The starting design is a 126-residue nanobody that lays its three CDR loops against a largely helical surface of a tetratricopeptide repeat protein from Orientia tsutsugamushi.

Target: MFKYRPDFLDAYNNKGTALYILEQYQDAIENFDFDIKYQPDFSDAYNNKGIALNKLRQHQEAVESCNLAIKYDSDNVYAYQLANELAKKIKKSNLRIITD

Starting design: QVQLQESGGGLVMTGGSLRLSCAVSGRTSDFYDMAWFRQAPGKEREFVSGMYTIFGSTYSADSVKDRFTISRDKTKNTVYLQMNSLKPEDTAVYYCAAMDAFSGSGPFRPENMAYWGQGTQVTVSS

Here is the predicted structure of the unmutated complex.
């Protein structure tokens, strides 16, 4: 069964993480978005996208991605660490974290 | 495929210090959350100290948190455990372990770690 799983989904996640390590954050996001398109409940893809968006200072989109990562895996340690990082960067008077 | 190789273990007197090294090969350590575990004879493997790579957060077991420090040298692709104020109860085989930071990283528990080193013995004499 696992031997016949479509490998292209793993390839996009792997390419996205490699691009992230190379600091090519927008290209990383494009690869994570492809994973999300074909596996829309894949918590790791949302988490990885949120981390890359945070590097690009796109904090509102990062919050949205973080919320979806938690929704699809409430045990995703990085999603909660990302939420903490975003809370430090988003001032209460301007923006609100949607984590409830 | 990542491979982990520990070094730096040995015999040390109570109150002494050691620094363990975990050389990461096959892939850069930037992809992994790294942790040290230890196993004394007749006991279960237990968490010692760990580092989440993306935000740099570190955590240590209560029994060692004031004495042991995990760190990483990215240029050498090596993770360290600095062990100070060693006690006889720290005697154990110490293992370096890794889990993929970008593929569902979880709490530092043995069952969540995907890769393990061979271990290095630390013996603390009275």
């Amino acid at each position: 069964m696992f031997k016949y799983r479509p490998d292209f989904l793993d390839a996009y996640n792997n390419k996205g993480t490699a691009l992230y390590i190379l600091e090519q954050y927008q290209d990383a996001i494009e690869n994570f978005d492809f994973d999300i398109k074909y596996q829309p409940d894949f918590s790791d893809a949302y988490n990885n996208k949120g981390i890359a968006l945070n590097k690009l200072r796109q904090h509102q989109e990062a919050v949205e991605s973080c919320n979806l990562a938690i929704k699809y895996d409430s045990d995703n340690v990085y999603a909660y660490q990302l939420a903490n990082e975003l809370a430090k960067k988003i001032k209460k008077s301007n923006l609100r974290i949607i984590t409830d | 495929q990542v491979q982990l190789q520990e070094s730096g273990g040995g015999l040390v007197m109570t109150g002494g210090s050691l620094r363990l090294s975990c050389a990461v090969s096959g892939r850069t350590s930037d992809f992994y959350d790294m942790a040290w575990f230890r196993q004394a004879p007749g006991k279960e493997r237990e968490f010692v100290s760990g580092m989440y790579t993306i935000f740099g957060s570190t955590y240590s077991a209560d029994s060692v948190k004031d004495r042991f420090t995990i760190s990483r040298d990215k240029t050498k692709n090596t993770v360290y455990l600095q062990m100070n104020s060693l006690k006889p109860e720290d005697t154990a085989v110490y293992y370096c372990a890794a889990m993929d930071a970008f593929s569902g990283s979880g709490p530092f528990r043995p069952e969540n770690m995907a890769y393990w080193g061979q271990g290095t013995q630390v013996t603390v004499s009275s």

Numbering is sequential along each chain and follows no antibody scheme. All structures and binding outcomes here are computed, not measured.

The binder's Asp33 (CDR1), Tyr52, Ile54 and Phe55 (CDR2), and Ala101 and Ser105 (CDR3) gather around target Tyr78. Binder Phe31 and Phe102 reach the helix bearing target Thr17 and Ile21. Each mutant is made from, and compared with, the best design so far, the incumbent.

## Mutant 1: positions 102 and 104

If the binder is given alanine in place of Phe102 and asparagine in place of Gly104, it is predicted to bind far worse. Phe102 lies against target Thr17, Tyr20, Ile21 and Asn48, and the Gly104 backbone hydrogen-bonds to target Asp44. The mutant has no reliable pose. Losing the ring is a plausible cause, though either change could contribute.

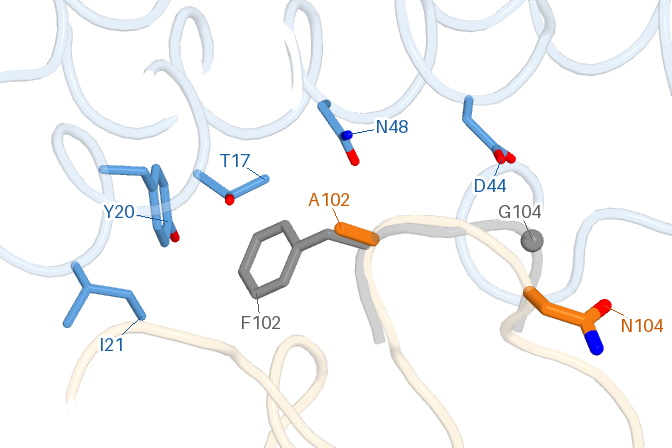
Ala102 and Asn104 overlaid on the incumbent's pose near target Thr17, Tyr20 and Asp44, with old side chains gray, new ones orange and target residues blue. The close-ups each come from a single predicted structure, whose polar contacts are dashed; a bond that most other predictions lack is treated as absent in the text.

## Mutant 2: positions 100 and 105

As a result of asparagine in place of Asp100 and glycine in place of Ser105, predicted affinity is neither gained nor lost. Position 100 makes no lasting contact either way. Ser105 rests on target Tyr78, which glycine only grazes, suggesting that this contact matters little. The incumbent stays.

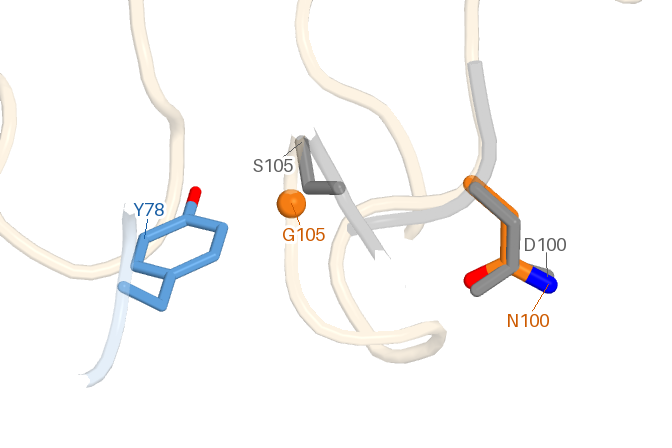
Asn100 and Gly105 with target Tyr78.

## Mutant 3: positions 101 and 104

Once leucine replaces Ala101 and asparagine replaces Gly104, the nanobody becomes a tighter binder in the model. Position 101 moves from target Tyr78 to Thr17, adding a backbone hydrogen bond, while Asn104 only brushes target Asp44. Binder Phe102 trades target Ile21 for Phe32, and CDR2 gains nonpolar contacts, so the larger leucine may help reseat the loops. Both changes are kept. That Asn104 is tolerated here points to Ala102 as the first mutant's problem.

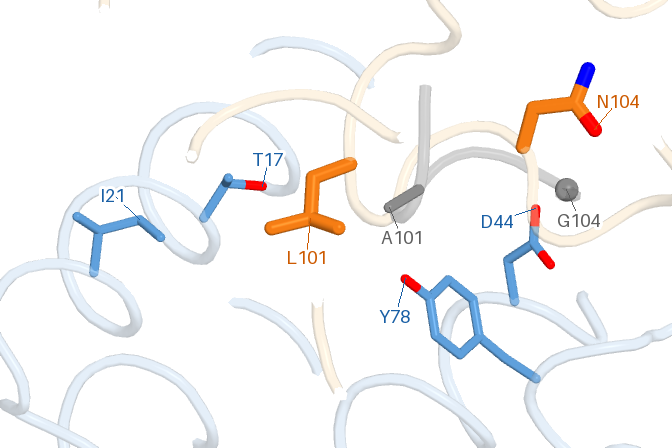
Leu101 and Asn104 with target Thr17, Ile21, Asp44 and Tyr78.

## Mutant 4: positions 31 and 102

If glutamine in place of Phe31 and asparagine in place of Phe102 are engineered in, the target is expected to find the binder a far looser partner. Phe31 covers target Ile21, and Phe102 now sits among target Thr17, Tyr20, Phe32, Asn48 and Ile51. Polar amides probably substitute poorly on these largely nonpolar surfaces, and no dependable pose emerges.

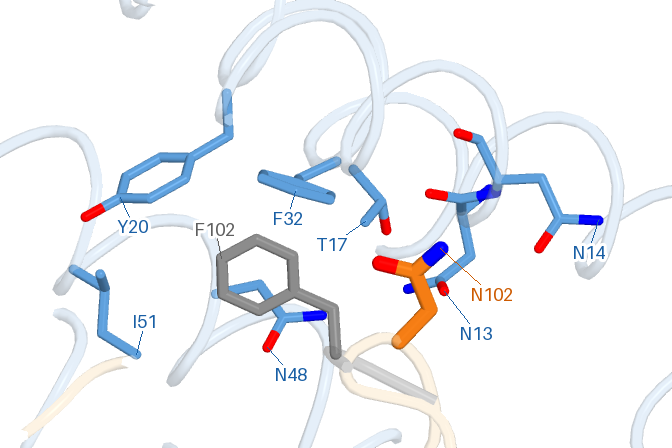
Asn102 overlaid on the incumbent's pose amid target Thr17, Tyr20, Phe32 and Ile51.

## Mutant 5: positions 102 and 106

Given tryptophan in place of Phe102 and threonine in place of Gly106, the binder is expected to bind far worse. Its placement becomes uncertain. Tryptophan may be too large for the phenylalanine's pocket, or threonine may strain the loop where glycine skims target Asp75 and Val77.

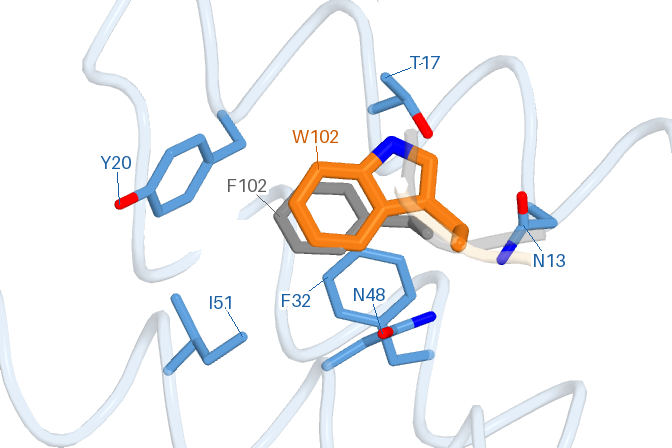
Trp102 overlaid on the incumbent's pose amid target Tyr20, Phe32, Asn48 and Ile51.

## Mutant 6: positions 33 and 106

With glycine in place of Asp33 and alanine in place of Gly106, much predicted affinity is lost. The model cannot settle on a complex. Glycine lacks the carboxylate that can hydrogen-bond to target Tyr78, and position 106 again acquires a side chain. Either could be responsible.

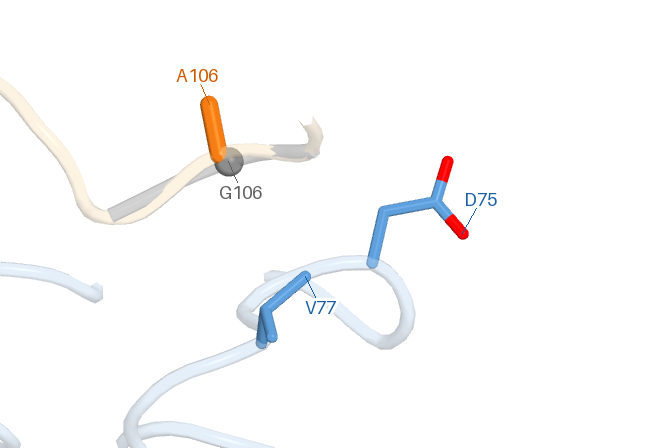
Ala106 overlaid on the incumbent's pose beside target Asp75 and Val77.

## Mutant 7: positions 59 and 102

Once arginine replaces Tyr59 and tyrosine replaces Phe102, the nanobody is predicted to become a much weaker binder. No convincing pose remains. Tyr59 only skirts target Gln81, so suspicion falls on position 102, whose pocket may not accommodate even an added hydroxyl.

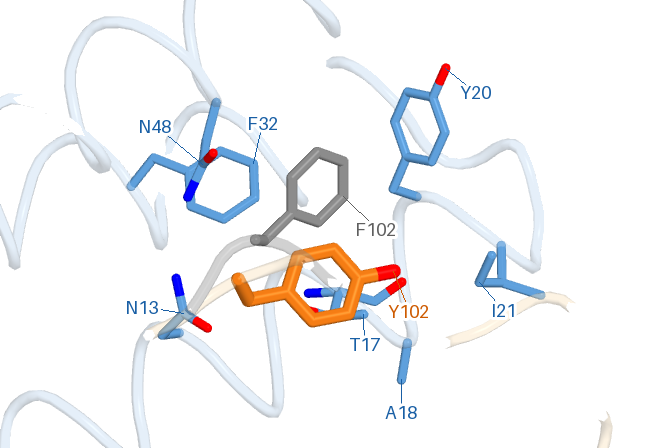
Tyr102 overlaid on the incumbent's pose near target Thr17, Tyr20, Ile21 and Phe32.

## Mutant 8: positions 54 and 102

If valine in place of Ile54 and histidine in place of Phe102 are engineered in, the target is predicted to find the binder a far looser partner. Valine shortens a side chain that meets target Tyr20, Ile51 and Tyr78, while histidine offers the pocket a smaller, more polar ring. The docking is too uncertain to assign new contacts.

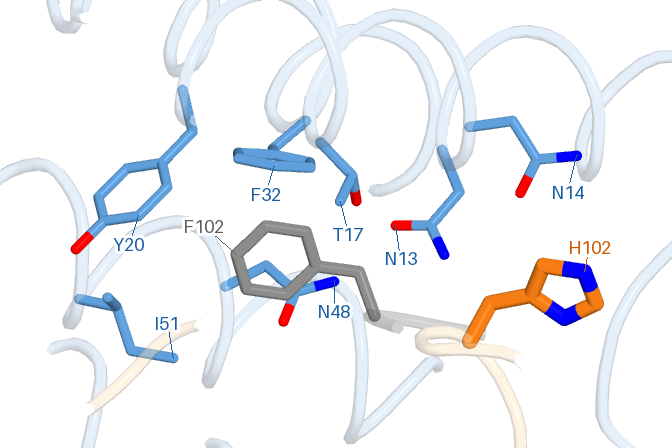
His102 with target Thr17, Tyr20, Phe32, Asn48 and Ile51.

## Mutant 9: positions 101 and 105

If the binder is given proline in place of Leu101 and asparagine in place of Ser105, it is expected to bind far worse. Leu101 has a backbone hydrogen bond to target Thr17, and Ser105 now bonds to target Asp44 and Val77. Proline, lacking an amide hydrogen, or the bulkier asparagine could upset this close fit. The mutant finds no clear pose.

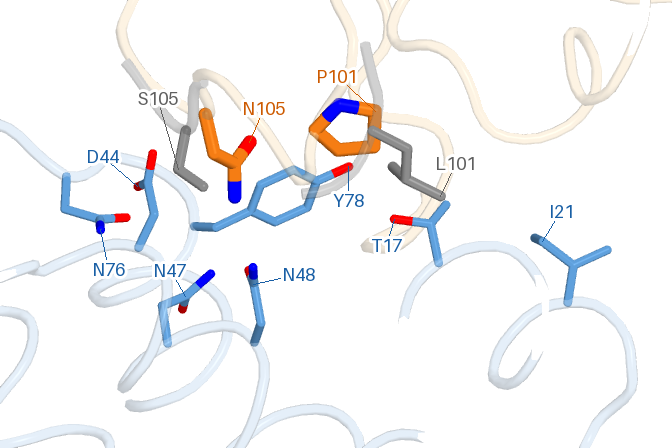
Pro101 and Asn105 overlaid on the incumbent's pose near target Thr17, Asp44 and Tyr78.

## Mutant 10: positions 54 and 57

As a result of valine in place of Ile54 and histidine in place of Ser57, predicted affinity is gained. Valine gives up target Tyr20 but retains Ile51 and Tyr78. Histidine leans on target Gln81, which serine scarcely reaches, and this may explain the gain. The mutant becomes the incumbent, and its tolerance of valine implicates His102 in the eighth mutant.

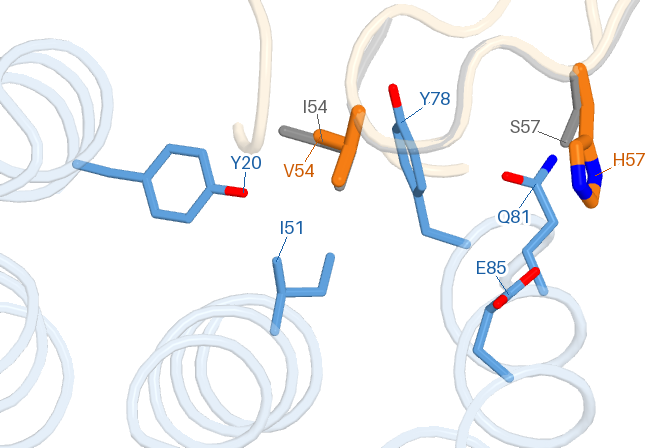
Val54 and His57 with target Tyr20, Ile51, Tyr78 and Gln81.

## Mutant 11: positions 52 and 105

Once phenylalanine replaces Tyr52 and asparagine replaces Ser105, the nanobody becomes a much weaker binder in the model. Tyr52, which lies across target Val77, Tyr78 and Gln81, loses only its hydroxyl. Asparagine at 105 again accompanies an unresolved pose, hinting at crowding near target Asp44.

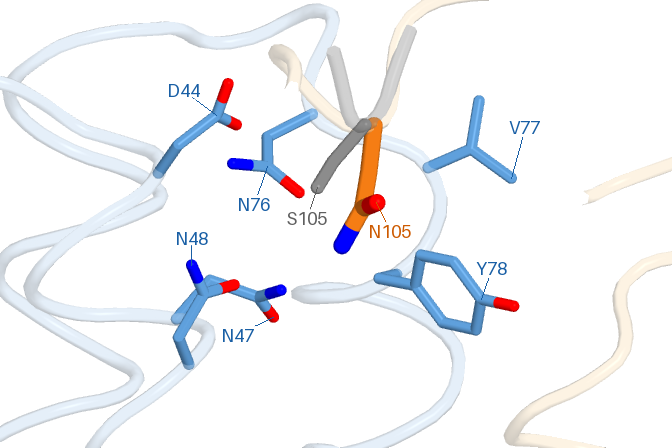
Asn105 overlaid on the incumbent's pose near target Asp44, Asn76, Val77 and Tyr78.

## Mutant 12: positions 52 and 104

If phenylalanine is engineered in place of both Tyr52 and Asn104, the target is expected to find the binder a far looser partner. Again no pose is trustworthy. A large nonpolar ring may suit the edge of target Asp44 poorly. The recurrence of Phe52 also suggests that the hydroxyl matters, although the contacts do not show why.

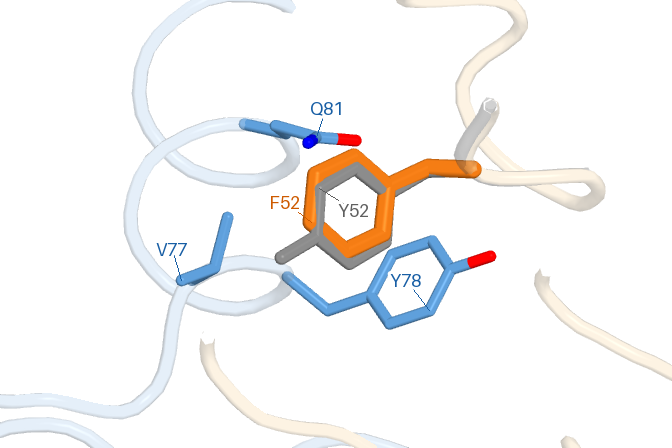
Phe52 overlaid on the incumbent's pose beside target Val77, Tyr78 and Gln81.

## Mutant 13: positions 107 and 108

Given lysine in place of Pro107 and leucine in place of Phe108, the binder is predicted to bind better. Proline rests on target Val77, whereas lysine lies along target Asp75 and forms a salt bridge with Asp73. Position 108 stays off the interface, so charge pairing is the likelier explanation. Backbone hydrogen bonds to target Tyr78 also pass from binder Thr53 and Val54 to Phe102 and Ser103. Both changes are carried forward.

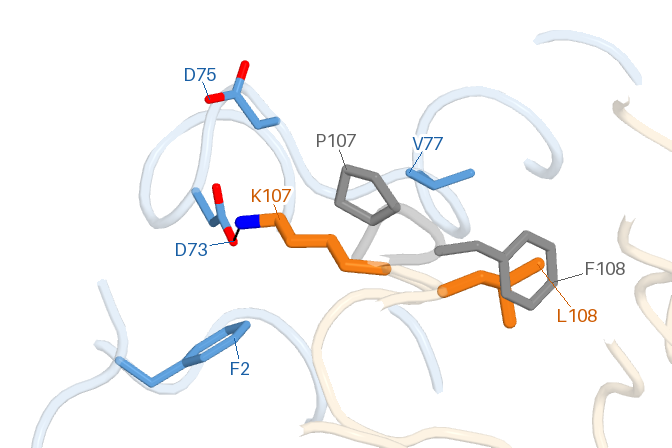
Lys107 and Leu108 with target Asp73, Asp75 and Val77.

## Mutant 14: positions 29 and 105

With leucine in place of Ser29 and glycine in place of Ser105, predicted affinity is gained. Position 29 holds no steady contact in either form. Glycine gives up serine's contacts with target Asp73 and Asn76 but keeps the backbone bonds to Asp44 and Val77. The contacts do not explain the gain, and glycine was part of a neutral pair earlier. This is the new incumbent.

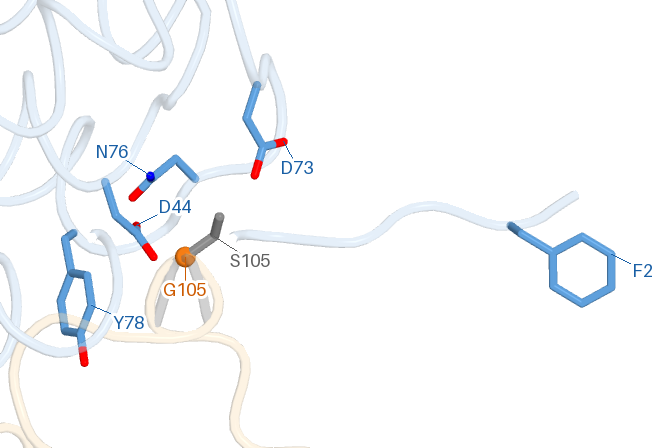
Gly105 with target Asp44, Asp73, Asn76 and Tyr78.

## Mutant 15: positions 33 and 99

Once asparagine replaces Asp33 and phenylalanine replaces Met99, the nanobody is predicted to become a weaker binder. Asn33 still hydrogen-bonds to target Tyr78 but no longer nestles against it, and position 99 remains peripheral. A neutral amide may be a poorer partner for the phenol than a carboxylate.

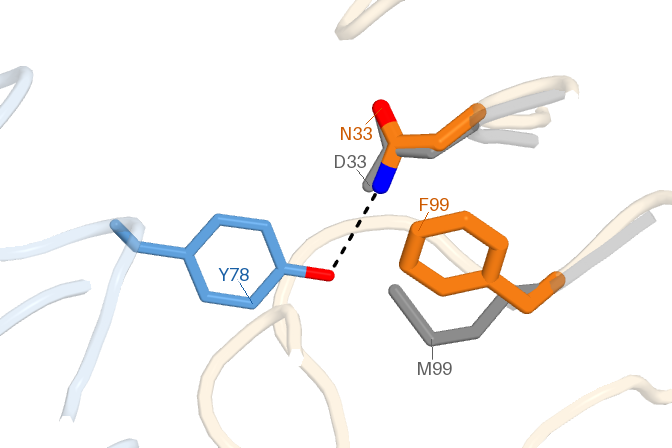
Asn33 and Phe99 with target Tyr78.

## Mutant 16: positions 55 and 101

If tyrosine in place of Phe55 and proline in place of Leu101 are engineered in, the target is expected to find the binder a far looser partner. Tyr55 keeps target Gln81 and Glu85 but loses Leu82. Proline leaves target Ile21 and hardly reaches Thr17, while binder Phe102 parts from target Phe32. The loss of nonpolar contact probably accounts for the decline.

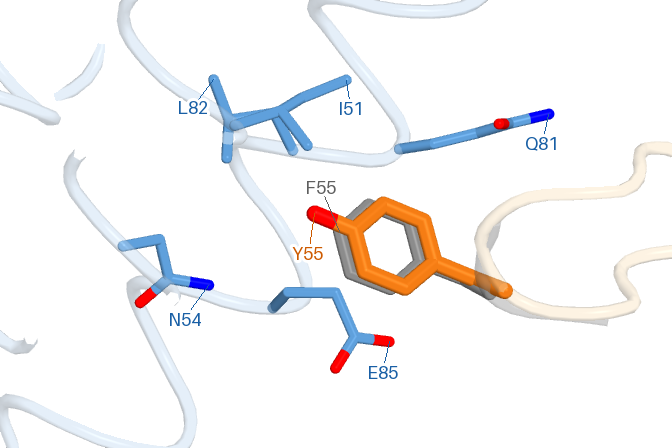
Tyr55 with target Gln81, Leu82 and Glu85.

## Mutant 17: positions 101 and 106

If the binder is given methionine in place of Leu101 and asparagine in place of Gly106, it is predicted to bind far worse. Methionine exchanges target Thr17 for Tyr78, which Asn106 also presses against. The backbone bonds to that tyrosine revert from CDR3 to CDR2, suggesting that the new side chains displace CDR3.

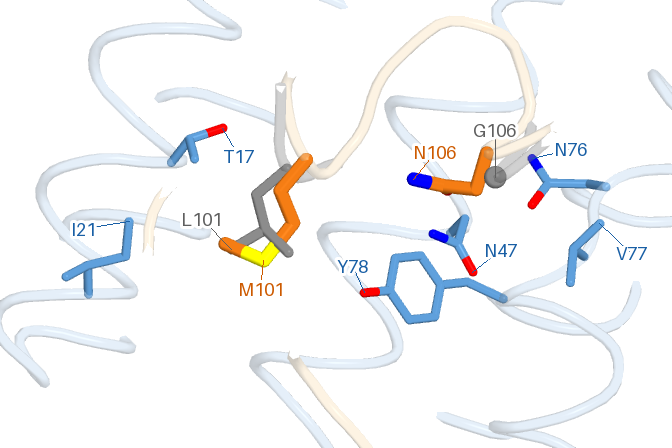
Met101 and Asn106 with target Thr17, Ile21, Val77 and Tyr78.

## Mutant 18: positions 101 and 105

As a result of phenylalanine in place of Leu101 and serine in place of Gly105, predicted affinity is lost. The ring adds target Tyr20 to leucine's contacts, and serine regains target Asp73 and Asn76. These additions do not explain the loss, though it is consistent with a preference for glycine at 105 in this version of the loop.

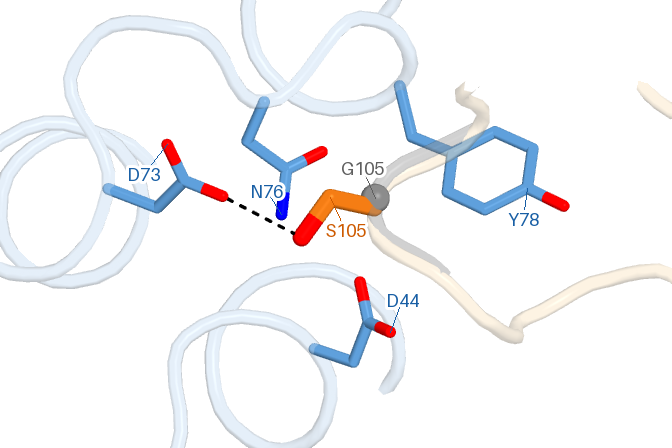
Ser105 with target Asp44, Asp73, Asn76 and Tyr78.

## Mutant 19: positions 33 and 105

Once methionine replaces Asp33 and lysine replaces Gly105, the nanobody becomes a much weaker binder in the model. It has no credible pose. Methionine cannot match aspartate's hydrogen bond to target Tyr78, and lysine, despite nearby acidic residues, may not fit where the backbone approaches target Asp44 and Val77.

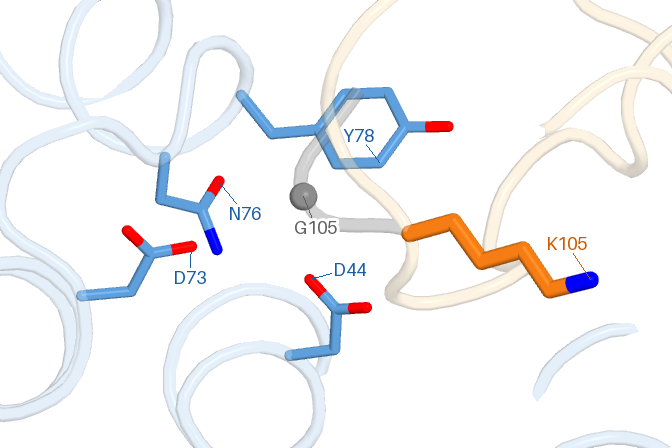
Lys105 overlaid on the incumbent's pose near target Asp44, Asp73, Asn76 and Tyr78.

## What the predictions favor

The best design is mutant 14, which carries Leu29, Val54, His57, Leu101, Asn104, Gly105, Lys107 and Leu108. Its interface is modelled with confidence, and it is predicted to bind far better than the start.

Final design: QVQLQESGGGLVMTGGSLRLSCAVSGRTLDFYDMAWFRQAPGKEREFVSGMYTVFGHTYSADSVKDRFTISRDKTKNTVYLQMNSLKPEDTAVYYCAAMDLFSNGGKLRPENMAYWGQGTQVTVSS

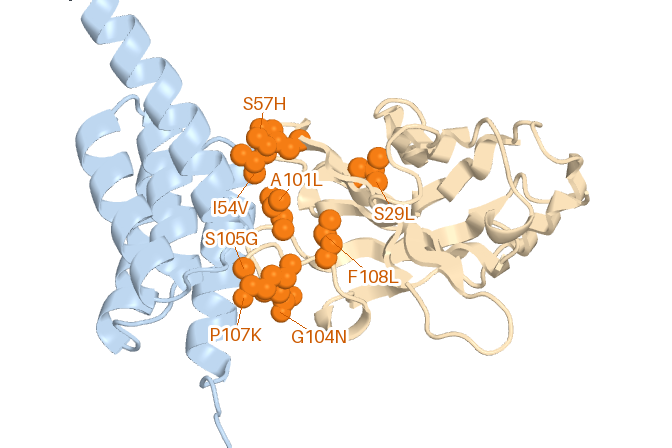
The final complex, with the target pale blue, the binder pale orange and side chains that differ from the start as orange spheres.

Because changes come in pairs, individual preferences are inferences. The clearest is for phenylalanine at binder position 102, amid target Thr17, Tyr20, Phe32, Asn48 and Ile51. Nonpolar contact is also favored from binder Leu101 and Phe31 to target Ile21, from Val54 to target Ile51, and from Phe55 to target Leu82. Target Tyr78 is best served by binder Asp33, Tyr52 and the CDR3 backbone. At the edges, the predictions favor binder His57 against target Gln81 and Glu85, and a positive charge at 107 opposite target Asp73.

They disfavor smaller, larger or more polar replacements for binder Phe102, proline at 101, and loss of the Asp33 carboxylate or the Tyr52 hydroxyl. Bulk at 105 and 106 is also best avoided, since glycines there appear to let the binder's backbone lie close to target Asp44 and Val77.